# Fitting a nanobody to phosphoribosylglycinamide formyltransferase

An arginine on a loop of the target, phosphoribosylglycinamide formyltransferase, pairs with two aspartates of the starting nanobody at once. Around it lie more basic residues and several hydrophobic side chains. Every structure and change in binding described here is computed by a model, not measured.

Target: MKKIAVFASGNGSNFQAIVENSHLGYEVDVLICNRPNAYVLERAKNLGINTYVFDHKKYKDRRIYEREIIEFLKDRDIKLIVLAGYMRLFSEVLLEKYDGRIINLHPSLLPDFPGVRAIEDAYNAKAKEMGVTIFYVDSGIDTGDIIVQEGFVYEDESLEDIEVKIHKLEHELYPKTIKAILEDM

Starting nanobody: QVQLVESGGGLVQPGGSLRLSCAASGFTFSKVIMSWVRQAPGEGFEWVSSIDPDGYRDDGDSAKGRFTTSRDDAKNTLYLQMSNLQPEDTGVYYCATREEGDDYYGFGSWGQGTQVTVSS

This is the structural model for those sequences.
């Protein structure tokens, strides 16, 4: 079974969904987390997933901890890096090592509504469709090649209802997309 | 209501310096990671630098060695000190928040930007 590494910084609801759907045909080998007190670490413990925890603030330069992460991963046969709420930007060190093998998810139909308030922005704009985008990570901000988008028609739901629909869609789409990418490798 | 207002841009000759400011309101500034992002004409957005609530700085490749990001939490103001400016630094410079989101990667609220033009 092909292995993935998941990067997260916070609550980790997408990490949990990814692990819970590993029966689709992938193994979550490790969670990489840059915040020693993040709730996602409790999720990993409860799910029996190995963790690599670091504090980015203890490093002068992000290239330093990226090299340490690469060293940790080198013998684990990781096929894909999956970002699930990871809040730090990568340098060329990690991007070049895993070129074409890093993916992320954004809760809008990119290029529309880029940014952390994407769901609220789409709601306030009364967008006709709302949804999620999964894409390859490159050196730009949300500029990597799009892998898949899925959405739904806005039918005047409340913001809270939209958030629930988006998160449900994220939790369904991300594991299926991971499986699909790994099958084509 | 979050507001971010950039200022301090202008026309400068190569090798010159500028200091950009971003006045923030509508949120607890001292709890938020603040960032500078720029967009050159006809290009995508490029991350310039970020500064965490505790003062930890993270600089993009273009900023390293030439630009210094700082914050004054008492004044709710983010700063970018730019030195040795070159024509490729020309663009619109935006102040943006990086708020902790459970499942998101990116930038939150954005200002309208301030134009920096470096030409002889």
């Amino acid at each position: 079974m092909k292995k993935i590494a998941v990067f997260a910084s916070g609550n980790g609801s997408n990490f949990q969904a990814i692990v819970e759907n590993s029966h689709l045909g992938y193994e979550v080998d490790v969670l990489i987390c840059n915040r020693p007190n993040a709730y996602v670490l409790e999720r990993a413990k409860n799910l029996g997933i190995n963790t690599y925890v670091f504090d980015h603030k203890k490093y002068k330069d992000r290239r330093i901890y990226e090299r340490e992460i690469i060293e940790f991963l080198k013998d684990r046969d990781i096929k894909l890096i999956v970002l699930a709420g990871y809040m730090r930007l990568f340098s060329e060190v990690l991007l070049e090592k895993y070129d074409g093998r890093i993916i992320n998810l954004h809760p809008s139909l990119l290029p529309d509504f880029p940014g952390v308030r994407a769901i609220e922005d789409a709601y306030n704009a009364k967008a006709k469709e709302m949804g999620v985008t999964i894409f390859y990570v490159d050196s730009g901000i949300d500029t990597g090649d799009i892998i898949v988008q899925e959405g739904f028609v806005y039918e005047d739901e409340s913001l809270e209802d939209i958030e629930v629909k988006i998160h449900k869609l994220e939790h369904e789409l991300y594991p299926k997309t991971i499986k699909a990418i790994l099958e084509d490798m | 209501q979050v507001q971010l207002v950039e200022s301090g841009g202008g026309l400068v000759q190569p090798g010159g310096s500028l200091r950009l400011s971003c006045a923030a309101s509508g949120f607890t500034f001292s709890k938020v990671i603040m960032s500078w992002v720029r967009q050159a004409p006809g290009e995508g957005f490029e991350w310039v630098s970020s500064i965490d609530p505790d003062g930890y700085r993270d600089d993009g490749d273009s900023a390293k060695g030439r630009f210094t990001t700082s914050r004054d939490d008492a004044k709710n103001t983010l700063y970018l000190q730019m030195s040795n400016l070159q024509p490729e630094d020309t663009g619109v410079y935006y102040c943006a928040t990086r708020e902790e989101g459970d499942d998101y990667y990116g930038f939150g609220s954005w200002g309208q930007g301030t134009q920096v033009t470096v030409s002889s």

That arginine is R88. Numbering is sequential along each chain and follows no antibody scheme. Each mutant is built on, and compared with, the working design, the best nanobody so far.

## 1. What does Y105->F do in CDR3?

Y105 rests against target L89 and N104. By the model, the mutant is far more likely to bind, and it becomes the working design. The ring now lies among target S9, R35, G85, Y86 and M87. Shedding the hydroxyl probably lets it settle where a polar tip fits poorly.

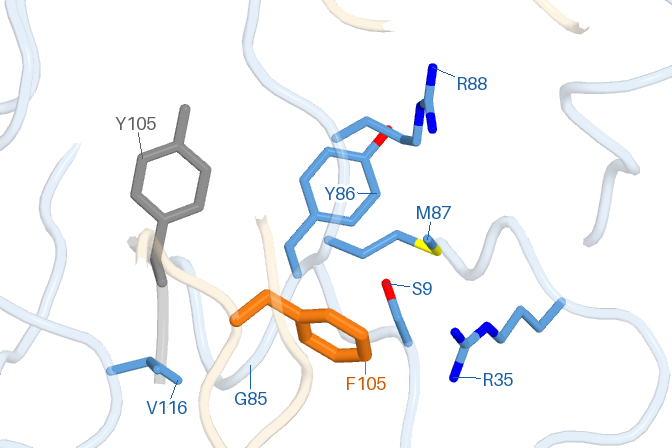
Y105->F, with the old side chain gray, the new one orange, and target residues including S9, Y86 and M87 blue. In every panel, a dashed line is a polar contact in that particular model; the text counts only contacts that most of the models share.

## 2. How does D103->F fare in CDR3?

D103 hydrogen-bonds to target G12, S13 and N14. Predicted binding becomes far less likely, so aspartate stays. Phenylalanine leans on target H167 but cannot make those bonds, which probably explains the loss.

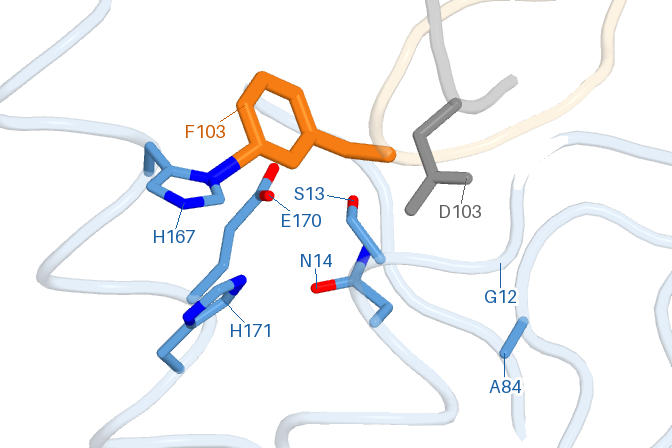
D103->F beside target G12, S13, N14 and H167.

## 3. What follows from F107->P in CDR3?

F107 touches target I141 and shares a backbone hydrogen bond with target V116. The model finds this mutant far less likely to bind, and it is dropped. No reliable bound arrangement emerges. Proline lacks an amide hydrogen and restricts the chain, so it may disrupt the backbone pairing.

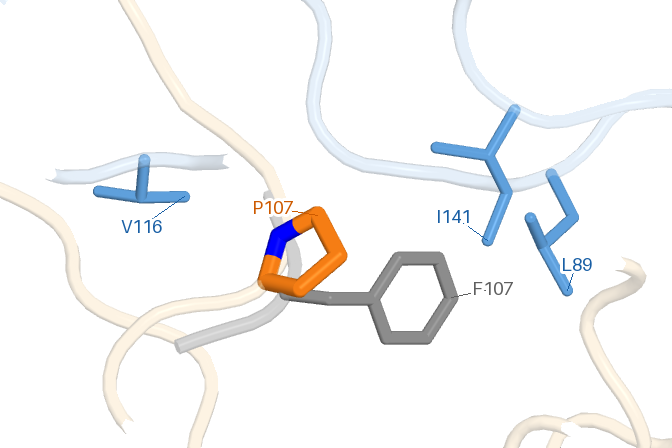
F107->P with target L89, V116 and I141.

## 4. What about G101->Y in CDR3?

G101 only grazes target V116. This mutant is more likely to bind, by the model, and the edit is carried forward. Tyrosine lies against target V116 and R117, apparently covering surface that glycine cannot reach.

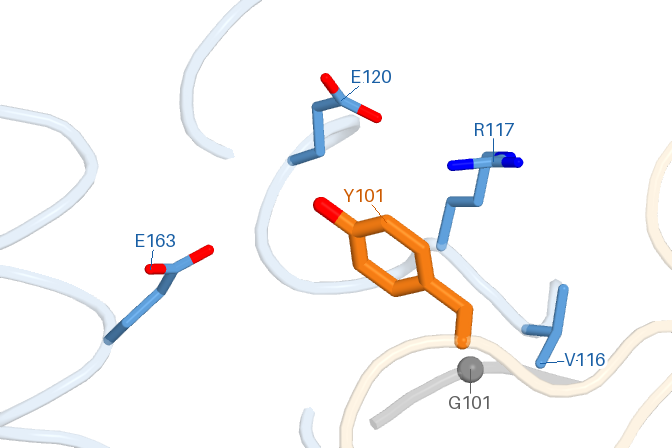
G101->Y near target V116 and R117.

## 5. What does D58->Y do in CDR2?

D58 forms a salt bridge with target R88. The model makes binding less likely, and the edit is discarded. The nanobody shifts: Y58 hydrogen-bonds to target R62 and touches L89, while binder W47 leaves both. The lost charge may have helped set the orientation.

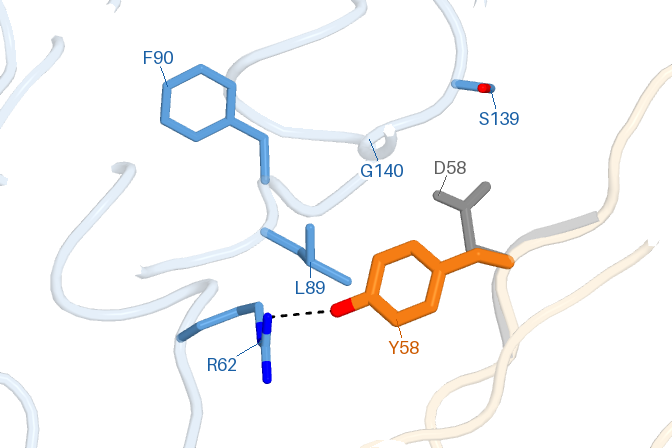
D58->Y near target R62 and L89, with the old binder laid onto the new pose.

## 6. How does D103->Y fare?

D103 now hydrogen-bonds to target S13 and touches H167. With tyrosine, the nanobody is predicted to be far less likely to bind, so aspartate remains. The H167 contact survives, but the S13 bond does not. Both aromatic edits suggest that this spot suits a small hydrogen-bond acceptor.

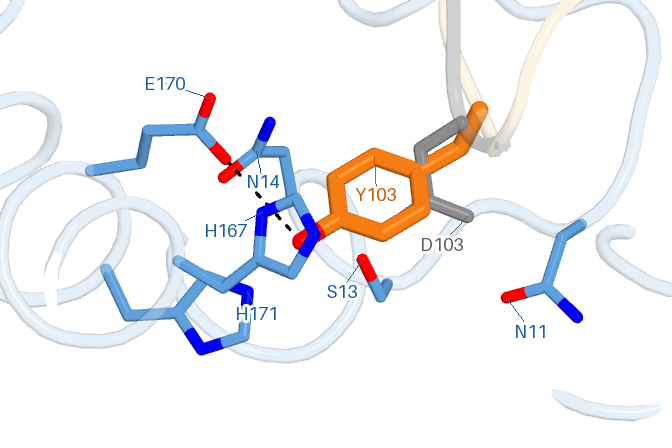
D103->Y beside target S13 and H167.

## 7. What happens with Y101->R?

Y101 covers target V116 and R117. The modelled chance of binding is about the same, and tyrosine stays. Arginine keeps the V116 contact and forms a salt bridge with target E120, but repulsion from nearby R117 may cancel that gain.

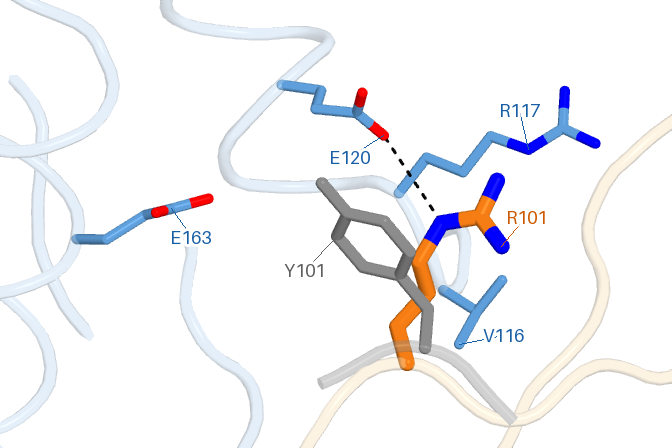
Y101->R among target V116, R117 and E120.

## 8. What does R98->S + Y104->V do in CDR3?

R98 hydrogen-bonds to the backbone of target M87 and touches L89. Y104 contacts target P107 and I119 and hydrogen-bonds to H167 and E170. The pair leaves binding far less likely in the model and is dropped. Serine finds no lasting partner, and valine reaches only target P107 and V116. Either shortened side chain could be responsible.

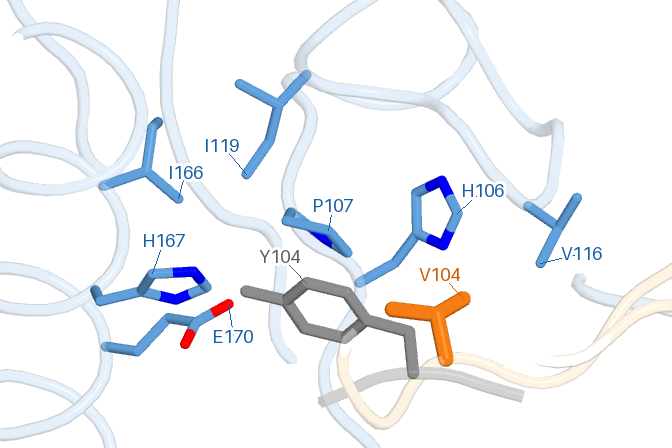
Y104->V with target P107, V116, H167 and E170.

## 9. What about R98->S + Y101->D?

R98 holds target M87 and L89, while Y101 covers target V116 and R117. By the model, this mutant is far less likely to bind, and neither edit is kept. Serine again lacks a steady contact, and aspartate merely brushes target M87 and V116. Suspicion falls on the shared R98->S, although it is never tested alone.

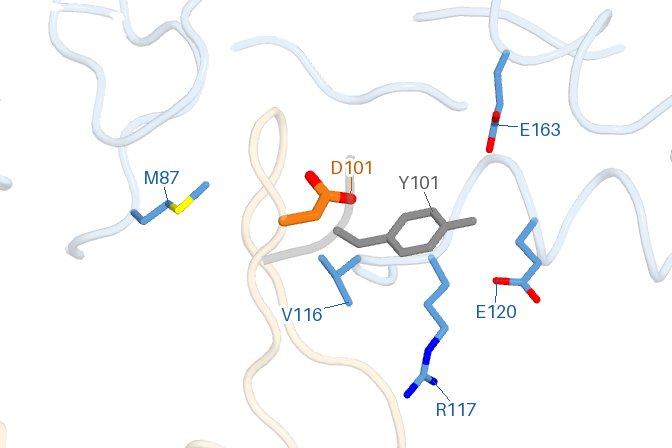
Y101->D near target M87, V116 and R117.

## 10. How does Y56->E + Y101->H fare?

In CDR2, Y56 hydrogen-bonds to the target backbone at H56 and Y59 and rests on target H56 and K57. Y101 covers target V116 and R117. The model rates binding less likely, so both tyrosines stay. Histidine retains both partners, whereas glutamate scarcely reaches target Y59. That points toward binder position 56 without proving it.

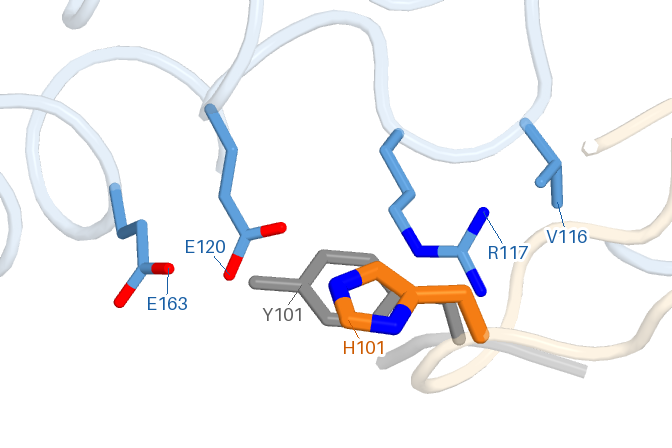
Y101->H beside target V116 and R117.

## 11. What does D59->S do in CDR2?

D59 has only a glancing contact with target R62. The mutant is about as likely to bind, by the model, and is not adopted. Its hydrogen bond to R62 involves the backbone, suggesting that the aspartate side chain contributes little.

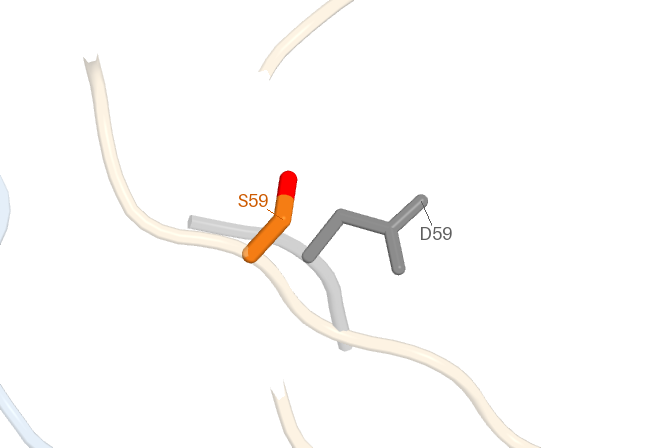
D59->S, with no target residue close enough to draw.

## 12. What follows from D58->N?

D58 pairs with target R88. Predicted binding becomes less likely, and aspartate is retained. The nanobody shifts again, with asparagine bonding to the target backbone at F90 and S139. Because asparagine is nearly aspartate's size, the missing charge is the likely cause.

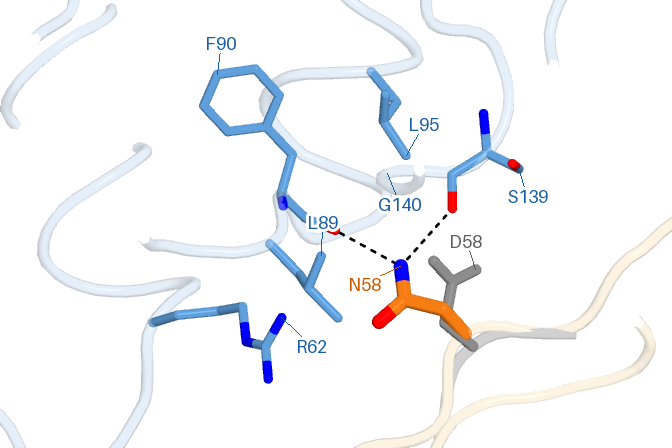
D58->N near target F90 and S139, with the old binder laid onto the new pose.

## 13. What happens with F105->E?

F105 nestles among target S9, G10, R35, G85, Y86 and M87. Glutamate makes the nanobody less likely to bind in the model, so phenylalanine stays. Only the M87 contact remains. A flexible, charged side chain probably fills this space less well than a nonpolar ring.

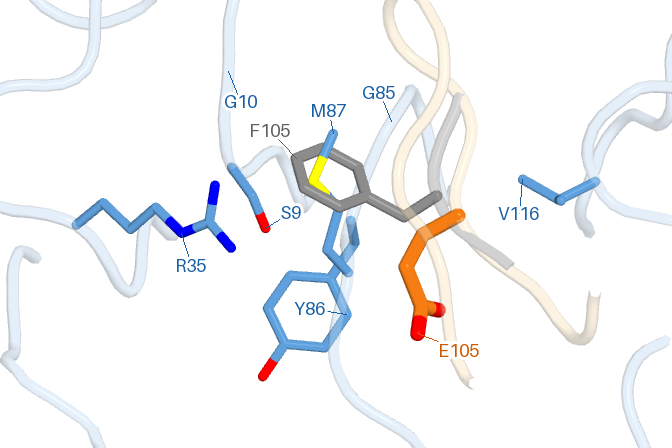
F105->E among target S9, R35, Y86 and M87.

## 14. How does D52->N + R98->K fare?

In CDR2, D52 currently pairs with target K57, while R98 holds target M87 and L89. The model judges binding far less likely, and the pair is discarded. The nanobody cannot be placed reliably, so contacts cannot explain the result or separate the edits.

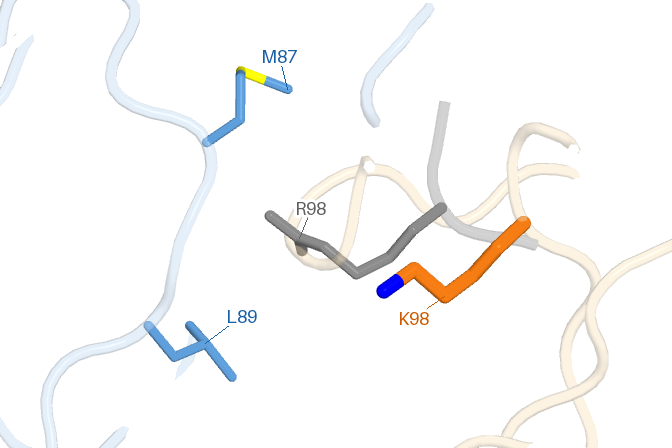
R98->K with target M87 and L89.

## 15. What does Y56->W + D59->P do?

Y56 contacts target H56, K57 and Y59, while D59 skims target R62. Binding is more likely, by the model, and both edits join the working design. Tryptophan keeps those three partners and adds target D61, Y65 and R88. Proline makes a backbone hydrogen bond with target R63, and binder D52 switches from target K57 to H56 and R88. A broader ring, a stiffer loop or both may account for the gain.

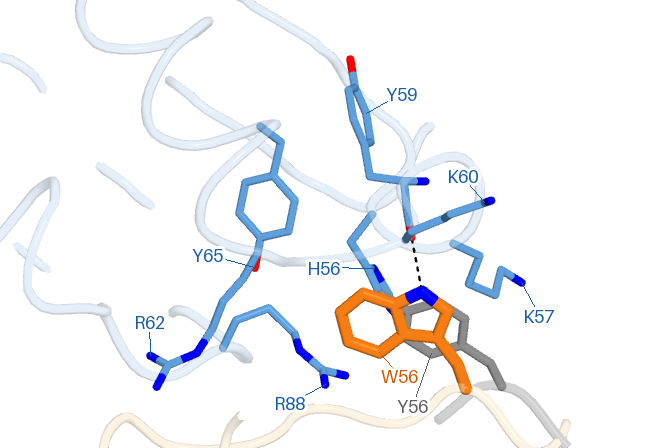
Y56->W among target H56, K57, Y65 and R88.

## 16. What about D52->V?

D52 now hydrogen-bonds to target H56 and forms a salt bridge with R88. The mutant is computed to be far less likely to bind and is dropped. Valine hardly reaches R88 and can make neither polar interaction, which probably accounts for the fall.

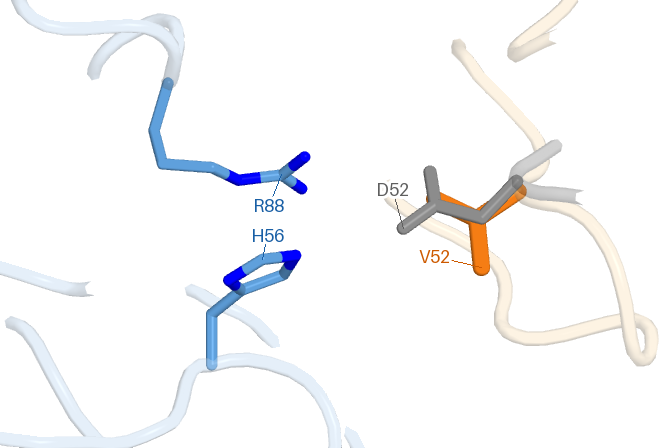
D52->V beside target H56 and R88.

## 17. What happens with Y101->E?

Y101 still covers target V116 and R117. The predicted likelihood of binding is essentially unchanged, and tyrosine stays. Glutamate keeps both contacts despite approaching the similarly charged target E120. Together with the arginine mutant, this suggests that reach matters more here than charge.

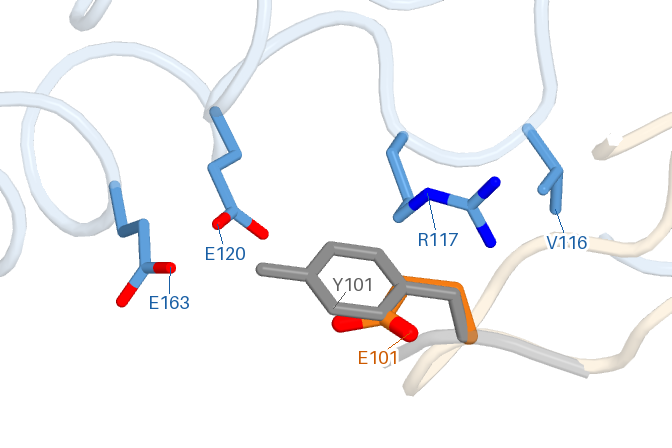
Y101->E near target V116, R117 and E120.

## 18. What does F105->N + G106->L do in CDR3?

F105 sits among target S9, G10, G85, Y86 and M87, while G106 just brushes target V116. By the model, binding is far less likely, and neither edit is kept. No dependable complex emerges. Losing the ring or crowding the loop at the glycine could each be responsible.

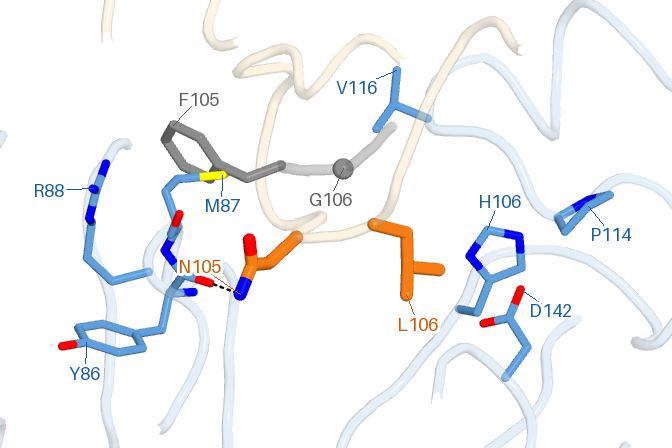
F105->N + G106->L with target Y86, M87 and V116.

## What does this target want from a binder?

The best design carries Y56->W + D59->P + G101->Y + Y105->F. By the model, it is far more likely to bind than the starting nanobody, and its interface is confidently predicted.

Final nanobody: QVQLVESGGGLVQPGGSLRLSCAASGFTFSKVIMSWVRQAPGEGFEWVSSIDPDGWRDPGDSAKGRFTTSRDDAKNTLYLQMSNLQPEDTGVYYCATREEYDDYFGFGSWGQGTQVTVSS

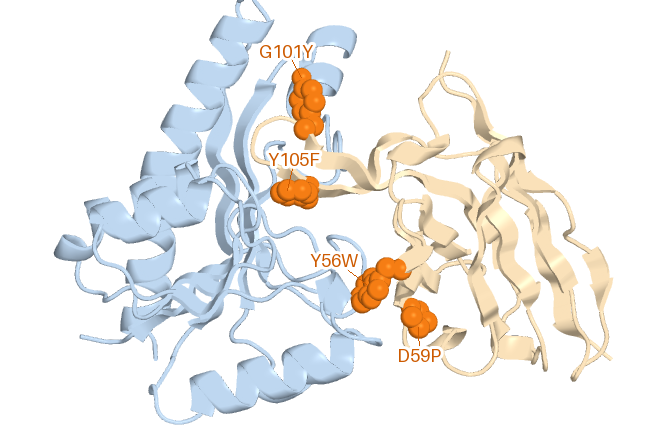
The final complex, with the target pale blue, the binder pale orange, and side chains that differ from the start as orange spheres.

In CDR2, the predictions favor aspartates at 52 and 58 facing target R88, and a broad aromatic ring at 56 together with proline at 59.

In CDR3, they favor a nonpolar ring at 105 against target G85, Y86 and M87, a small hydrogen-bond acceptor at 103 beside target S13, and a side chain at 101 long enough to rest on target V116. They also favor keeping F107 with its backbone bond, as well as R98 and Y104, though the evidence for those two comes only from paired edits.

The predictions weigh against removing the charge at binder position 52 or 58, putting a ring at 103, placing an acid at 105, or introducing proline at 107.